Student: The target is a HicA family toxin of a type II toxin-antitoxin system, from Gammaproteobacteria.

Target sequence: MNAKLDIQKTIEQLQQRKTNLCCEEVKSLLQSLGFEVRDGNRGGHKIFVHRGLPSFLSSSFNCGHGKNPEIKPAYIGKIIQVLKQYHDELEAYLEKTS

Starting antibody Fv: VH: EVQLQQSGPELVQPGASVKISCKTSGYDFEDYAMHWVKQSHGKSLEWIGGIEPYYDRTSYKQSFKDKATLTVDKSSSTAYMELNSLTSEDSAVYYCATDNFEYWGQGTLVTVSA VL: DILLTQSPAILSVSPGERVSFSCRASQSIDGDLHWFQQRINGSPRLLIEYLDDLESGIPSRFSGSGSGTDFTLTINSVESEDIADYYCQQSHFNPLTFGSGTKLEIK

Here is the predicted structure of the unmutated complex.
């Protein structure tokens, strides 16, 4: 498995589908990189954290209500920024656990 | 339902230290980061740093790394910020706020006087 | 550090008027821009996250827009309870930064 390629592929998917991503797709993509996704304080709001990223606190996105709703693009943009900002730590984590 | 209750105002002398508490209720304390924000009189808000209690991670604005220390007590669902070596420039209202700044404490006034 | 410049420093309007608050970032922050209200003697209150996602309990007269470096908070019909300071905040780059603030006054 190539951790650098997996991260890069996820970023590309998020960028290509920024306006067409649903909650479960985003949750699944984050989980595939080792993120933990939890329910937030209000409906539809999700918090994500990662046990292997010592510099990363947490971030969030809003899924809205209903079955697998689409996520507003600004949240996808934030997720992409997290993946880019913590890329080196994430790569190191994925190489050790895969 | 979510509440953040901060400790009361502090009047201290230059060179002293203070420890401000932020007791939380209404949510799972370990699931969310806690942020601390400074507001000097008549000025904007300044992010000091944050602490993530599940993995015990902290992040600080560079200018506060030698000034502030963030800790948590998970058993009491309480976050703390200690400010050291106080000067008049540290006189401000200090806030705790939950992840994404959705909920805020009432603020703690710190006054550093001669 | 990302500088958020809010203009004007003071907005003075009549009740029922539409008002817009400007926030400009020193470089692109994508859509990672949030808005807060702070009434006198109060704590900051989150109004809008990520450009235009209105917080629960915030009146629909508040809305947000913009992208990249230029952002706007709008109140489409100002009420007396809206007297407050308004701040923008970015979460795209560390450290997190807040804007200079705009004070809303009612004539």
């Amino acid at each position: 498995m190539n951790a650098k390629l997996d991260i890069q592929k996820t970023i590309e998917q998020l960028q290509q589908r920024k306006t067409n991503l649903c909650c479960e797709e985003v949750k699944s993509l984050l989980q595939s990189l080792g993120f933990e996704v939890r329910d937030g304080n209000r409906g539809g709001h999700k918090i994500f954290v990662h046990r292997g990223l010592p510099s990363f606190l947490s971030s969030s996105f809003n899924c809205g209500h209903g079955k697998n709703p689409e996520i507003k693009p600004a949240y996808i943009g934030k997720i992409i920024q997290v993946l880019k900002q913590y890329h080196d730590e994430l790569e190191a984590y994925l190489e050790k656990t895969s | 339902e979510v509440q953040l209750q901060q400790s009361g105002p502090e009047l201290v002398q230059p060179g002293a230290s203070v420890k401000i508490s932020c007791k939380t209720s209404g949510y799972d304390f370990e699931d969310y980061a806690m942020h601390w924000v400074k507001q000097s009189h008549g000025k904007s808000l300044e992010w000091i740093g944050g602490i993530e209690p599940y993995y015990d991670r902290t992040s600080y604005k560079q200018s506060f790394k030698d000034k502030a220390t963030l800790t948590v007590d998970k058993s009491s669902s309480t976050a703390y910020m200690e400010l050291n070596s106080l000067t008049s420039e540290d006189s401000a209202v200090y806030y705790c706020a939950t992840d994404n700044f959705e909920y805020w404490g009432q603020g703690t006034l710190v006054t550093v006087s001669a | 550090d990302i500088l958020l410049t809010q203009s004007p420093a003071i907005l003075s309007v009549s009740p029922g008027e539409r008002v817009s608050f400007s926030c400009r970032a020193s470089q692109s922050i994508d859509g990672d821009l949030h808005w807060f209200q702070q009434r006198i003697n109060g704590s900051p209150r989150l109004l809008i996250e990520y450009l235009d996602d209105l917080e629960s309990g915030i009146p629909s007269r508040f809305s947000g827009s913009g992208s990249g470096t230029d952002f706007t908070l709008t109140i489409n019909s100002v009420e007396s309870e809206d007297i407050a300071d308004y701040y923008c905040q970015q979460s795209h780059f560390n450290p997190l930064t807040f804007g200079s603030g705009t004070k809303l006054e009612i004539k």

Every structure and binding outcome here is a computer prediction rather than a measurement.

Numbering each chain sequentially, what happens to binding when VH carries G to Y at position 50?

Tutor: Binding probably deteriorates sharply. VH G50, in CDR-H2, only grazes the target's L57, and with tyrosine no reliable bound arrangement emerges. A ring may simply not fit where glycine sits.

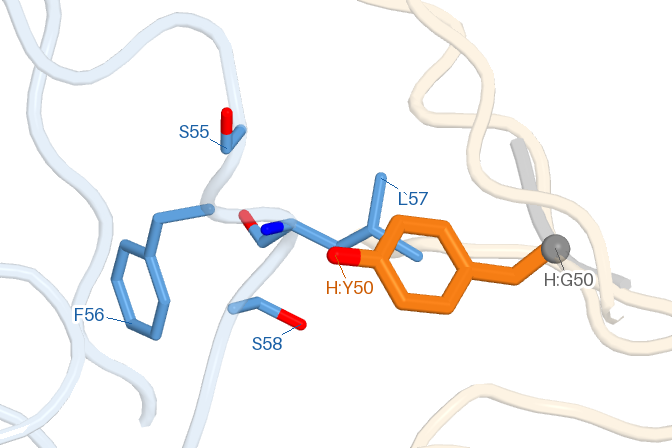
G to Y at VH 50, overlaid on the earlier design's pose, with the old residue gray, the new orange, and target residues S55 to S58 blue. The close-ups each come from a single predicted structure, whose polar contacts are dashed; some don't hold up in repeat predictions, and the text doesn't count them.

Student: N to S at VH position 100: keep or toss?

Tutor: Keep; predicted binding improves. The CDR-H3 asparagine hardly reaches the target's H45 and S60, whereas serine hydrogen-bonds to S60. Its shorter side chain seems to place a hydroxyl at the right distance from that strand. This becomes the working design.

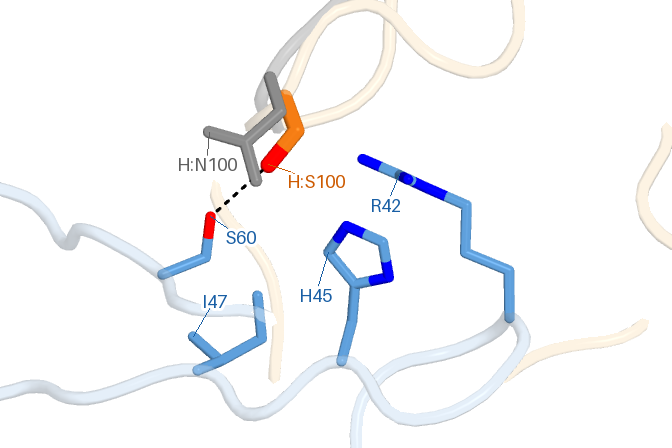
N to S at VH 100, with target R42, H45, I47 and S60.

Student: Would D to W at VL position 52 disrupt binding?

Tutor: Yes, severely, in the prediction. This CDR-L2 aspartate forms a salt bridge with the target's K72, while tryptophan finds no lasting partner. Other contacts go too, including the hydrogen bond from VL D53 to the target's N62.

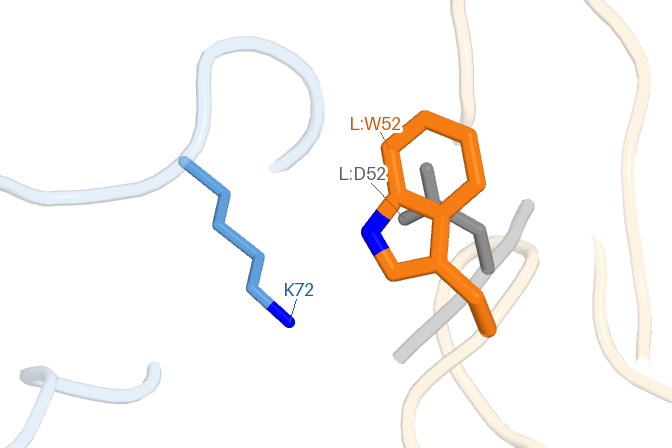
D to W at VL 52, with target K72.

Student: Would D to R at VH position 99 be a setback?

Tutor: Yes, predicted binding worsens greatly. The CDR-H3 aspartate lies lightly against the target's I47 and S58, and arginine leaves no credible docking. A long, positive side chain may be crowded here, or repelled by the target's nearby R42.

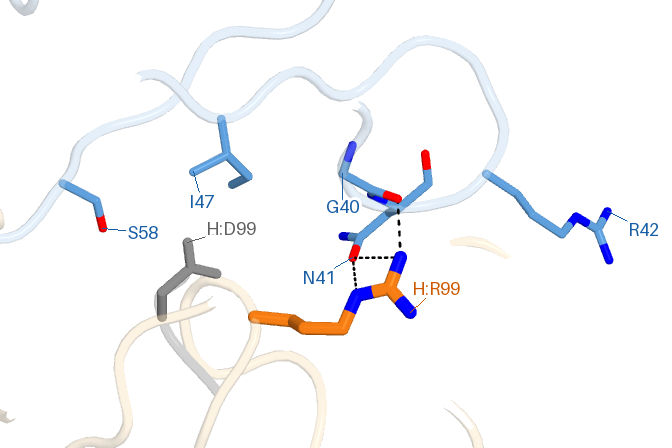
D to R at VH 99, with target G40, N41, R42, I47 and S58.

Student: Rank D to E at VL position 53 against the working design: which binds more strongly?

Tutor: The working design, by a wide predicted margin. Glutamate keeps this CDR-L2 residue's salt bridge to the target's K72 and hydrogen bond to Y75, but loses the bond to N62. VH Y32 and S100 also lose hydrogen bonds to the target. The charge is unchanged, so the extra carbon apparently upsets a precise fit.

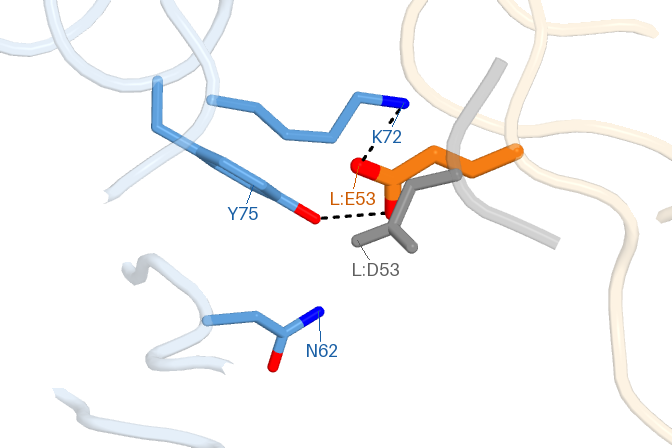
D to E at VL 53, with target N62, K72 and Y75.

Student: Does S to D at VL position 91 make a better or a worse binder?

Tutor: Neither; predicted binding stays comparable. Both residues use their backbone, in CDR-L3, to hydrogen-bond to the target's K78, and aspartate adds a salt bridge. Perhaps the cost of stripping water from the charges cancels the gain. Serine stays.

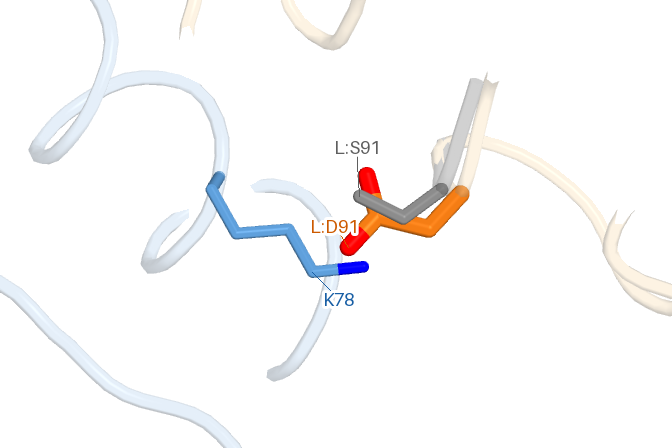
S to D at VL 91, with target K78.

Student: What happens with F to Y at VL position 93?

Tutor: Binding probably stays level. Either ring at this CDR-L3 position just brushes the target's Q81, and the added hydroxyl finds no target partner. Phenylalanine remains.

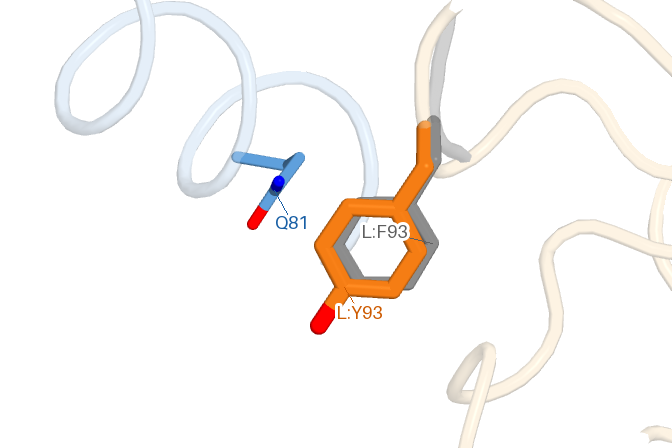
F to Y at VL 93, with target Q81.

Student: D to Y at VL position 52: keep or toss?

Tutor: Toss; predicted binding is far worse. The salt bridge to the target's K72 disappears with nothing steady in its place, and VL D30 loses its bridge to the target's K18. Both aromatics at 52 remove charge and add bulk, so either change could be responsible.

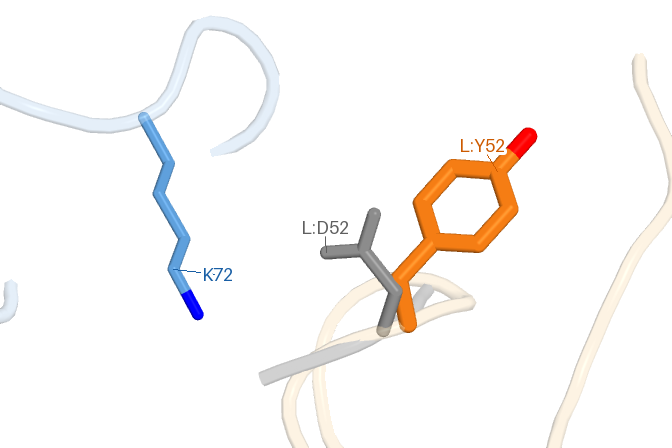
D to Y at VL 52, with target K72.

Student: Would G to F at VH position 50 disrupt binding?

Tutor: Yes, predicted binding suffers badly. Glycine's faint contact with the target's L57 gives way to a complex that cannot be placed with confidence. Phenylalanine fares like tyrosine, which points to the ring's bulk rather than the hydroxyl.

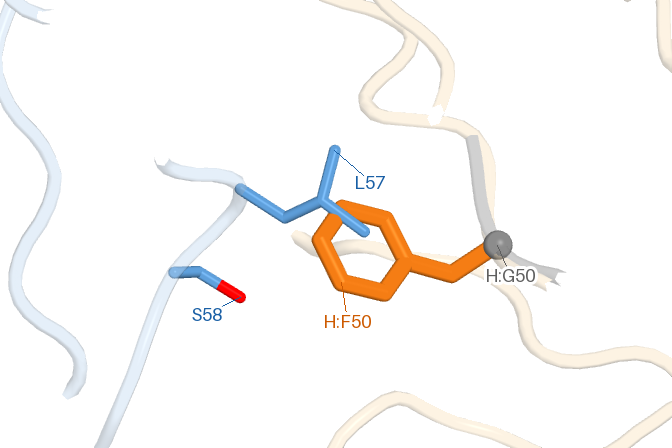
G to F at VH 50, overlaid on the earlier design's pose, with target L57 and S58.

Student: Would Y to W at VH position 55 set the binder back?

Tutor: Yes, predicted binding worsens. Both rings rest against the target's V49, H50 and R51 from CDR-H2, but only tyrosine hydrogen-bonds to its E36. That suggests the hydroxyl supplies something a larger ring cannot replace.

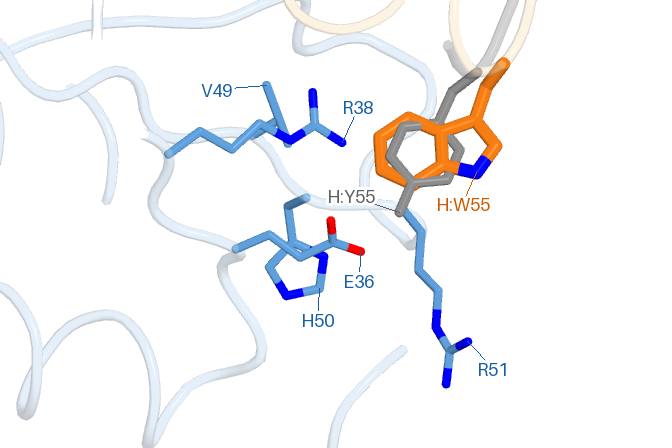
Y to W at VH 55, with target E36, R38, V49, H50 and R51.

Student: Which binds more strongly, the working design or its variant with D to Q at VH position 99?

Tutor: Neither; they look equivalent in the prediction. Glutamine sits more closely against the target, hydrogen-bonding to S58 and the backbone of S59, yet those contacts bring no clear gain. Aspartate stays, though its charge seems dispensable: a neutral amide is tolerated where arginine is not.

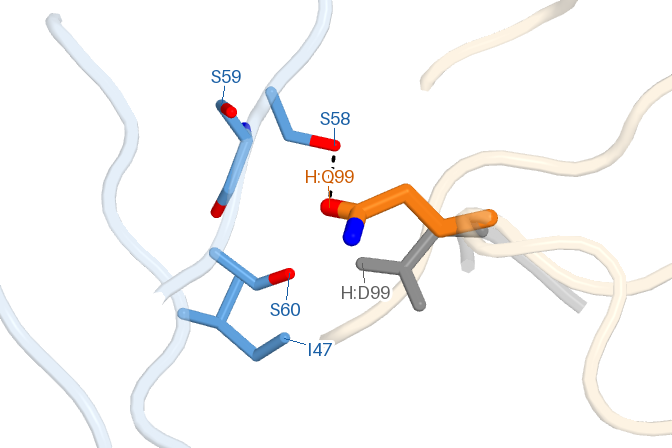
D to Q at VH 99, with target I47, S58, S59 and S60.

Student: Is the binder better or worse with I replacing D at VL position 30?

Tutor: A worse binder, as modelled. The CDR-L1 aspartate pairs with the target's K18, and isoleucine can neither do that nor find another steady contact. VH Y27 newly touches the target's N41, apparently without making up the loss.

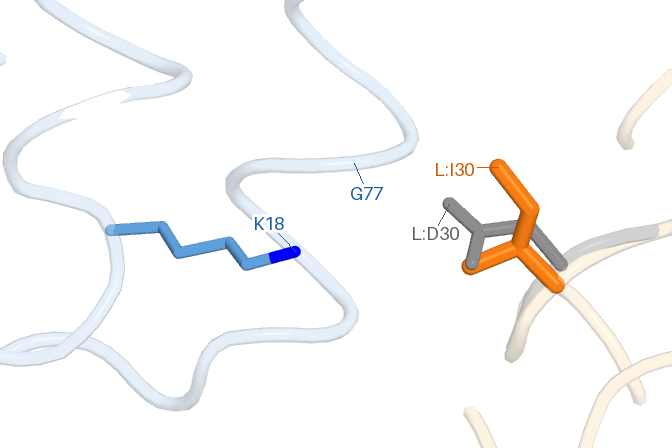
D to I at VL 30, with target K18 and G77.

Student: What happens when VL carries H to W at position 92?

Tutor: Binding probably improves. The CDR-L3 histidine leans on the target's Q81. Tryptophan does too, while also covering G77 and bonding to Q81 through its own backbone. Glycine leaves an open patch on that helix, which plausibly suits a broad ring. The swap joins VH S100 in the working design.

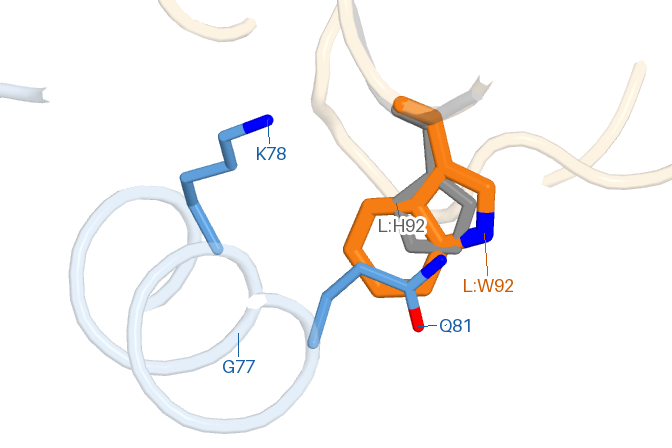
H to W at VL 92, with target G77, K78 and Q81.

Student: Y to F at VH position 103: keep or toss?

Tutor: Either; predicted binding is about the same, so tyrosine stays. Both rings at this CDR-H3 position lie against the target's N41, making the hydroxyl look optional. Neighboring VH E102 loses its salt bridge to the target's R42 without evident cost.

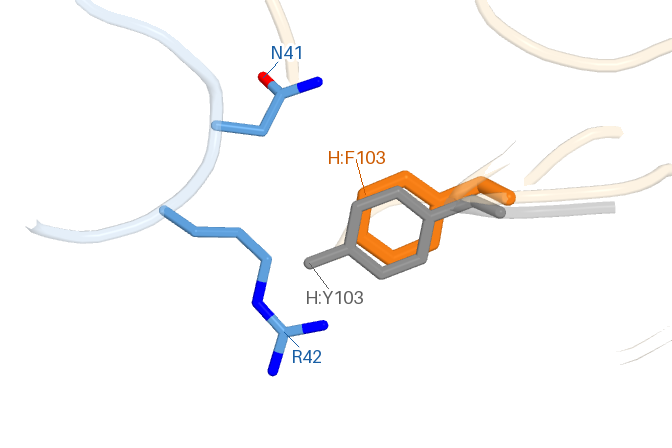
Y to F at VH 103, with target N41 and R42.

Student: Would E to M at VH position 102 disrupt binding?

Tutor: No, predicted binding looks undisturbed. Methionine still lies along the target's R42, but gives up glutamate's salt bridge to it and hydrogen bond to N41. VH S100 switches its bond from the target's S60 to R42, which may compensate. Glutamate is retained.

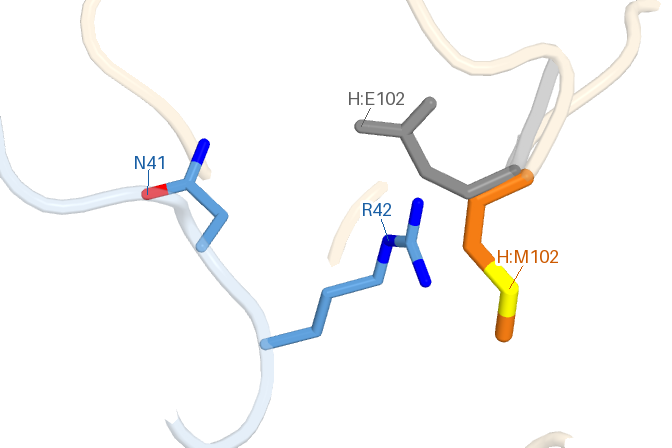
E to M at VH 102, with target N41 and R42.

Student: Would N to Q at VL position 94 be a move backward?

Tutor: No, more like standing still, by prediction. The CDR-L3 asparagine skims the target's Q85 and Y86, while glutamine skims L57 instead. VL W92 loses its backbone bond to the target's Q81, so that bond may matter less than the ring's packing. Asparagine stays.

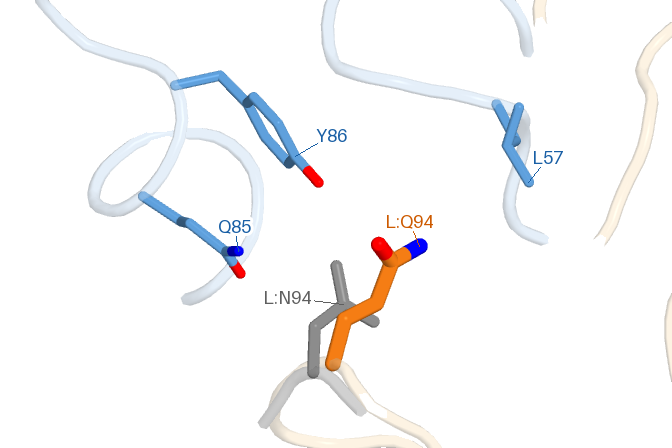
N to Q at VL 94, with target L57, Q85 and Y86.

Student: Which design is best overall?

Tutor: The one carrying N to S at VH position 100 and H to W at VL position 92. It is predicted to bind better than the start, with a confidently modelled interface.

Final design: VH: EVQLQQSGPELVQPGASVKISCKTSGYDFEDYAMHWVKQSHGKSLEWIGGIEPYYDRTSYKQSFKDKATLTVDKSSSTAYMELNSLTSEDSAVYYCATDSFEYWGQGTLVTVSA VL: DILLTQSPAILSVSPGERVSFSCRASQSIDGDLHWFQQRINGSPRLLIEYLDDLESGIPSRFSGSGSGTDFTLTINSVESEDIADYYCQQSWFNPLTFGSGTKLEIK

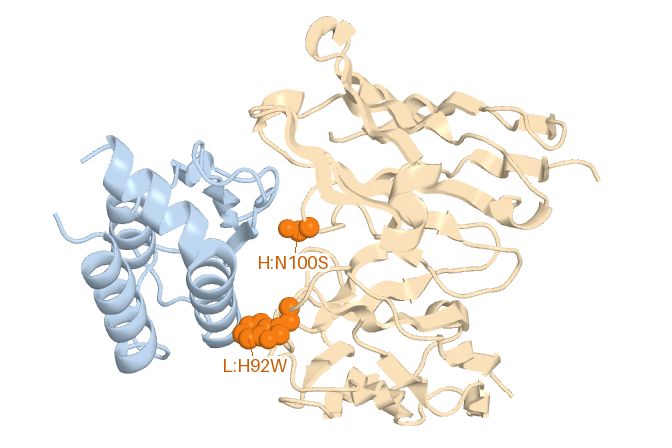
The whole final complex, target pale blue and binder pale orange, with the side chains changed from the start as orange spheres.

Student: What does this target want from a binder?

Tutor: The predictions favor acidic side chains facing its lysines: aspartate at VL 30 for K18, and at VL 52 and 53 for K72, with the shorter acid preferred at 53. They also favor a small hydroxyl at VH 100 for the target's S60, tyrosine at VH 55 for its E36, and tryptophan at VL 92 over its G77 and Q81.

Other anchors go untested here: VH Y32 and R57 bond to the target's backbone, VL E49 and E55 pair with its R42, and VL Y50 rests on its helix at A74, Y75 and K78.

The conservative swaps at VL 93, VL 94 and VH 103 look neutral, and an extra salt bridge or hydrogen bond need not help. The predictions argue against aromatic rings at VH 50 or VL 52, arginine at VH 99, and a hydrophobic replacement for the acid at VL 30.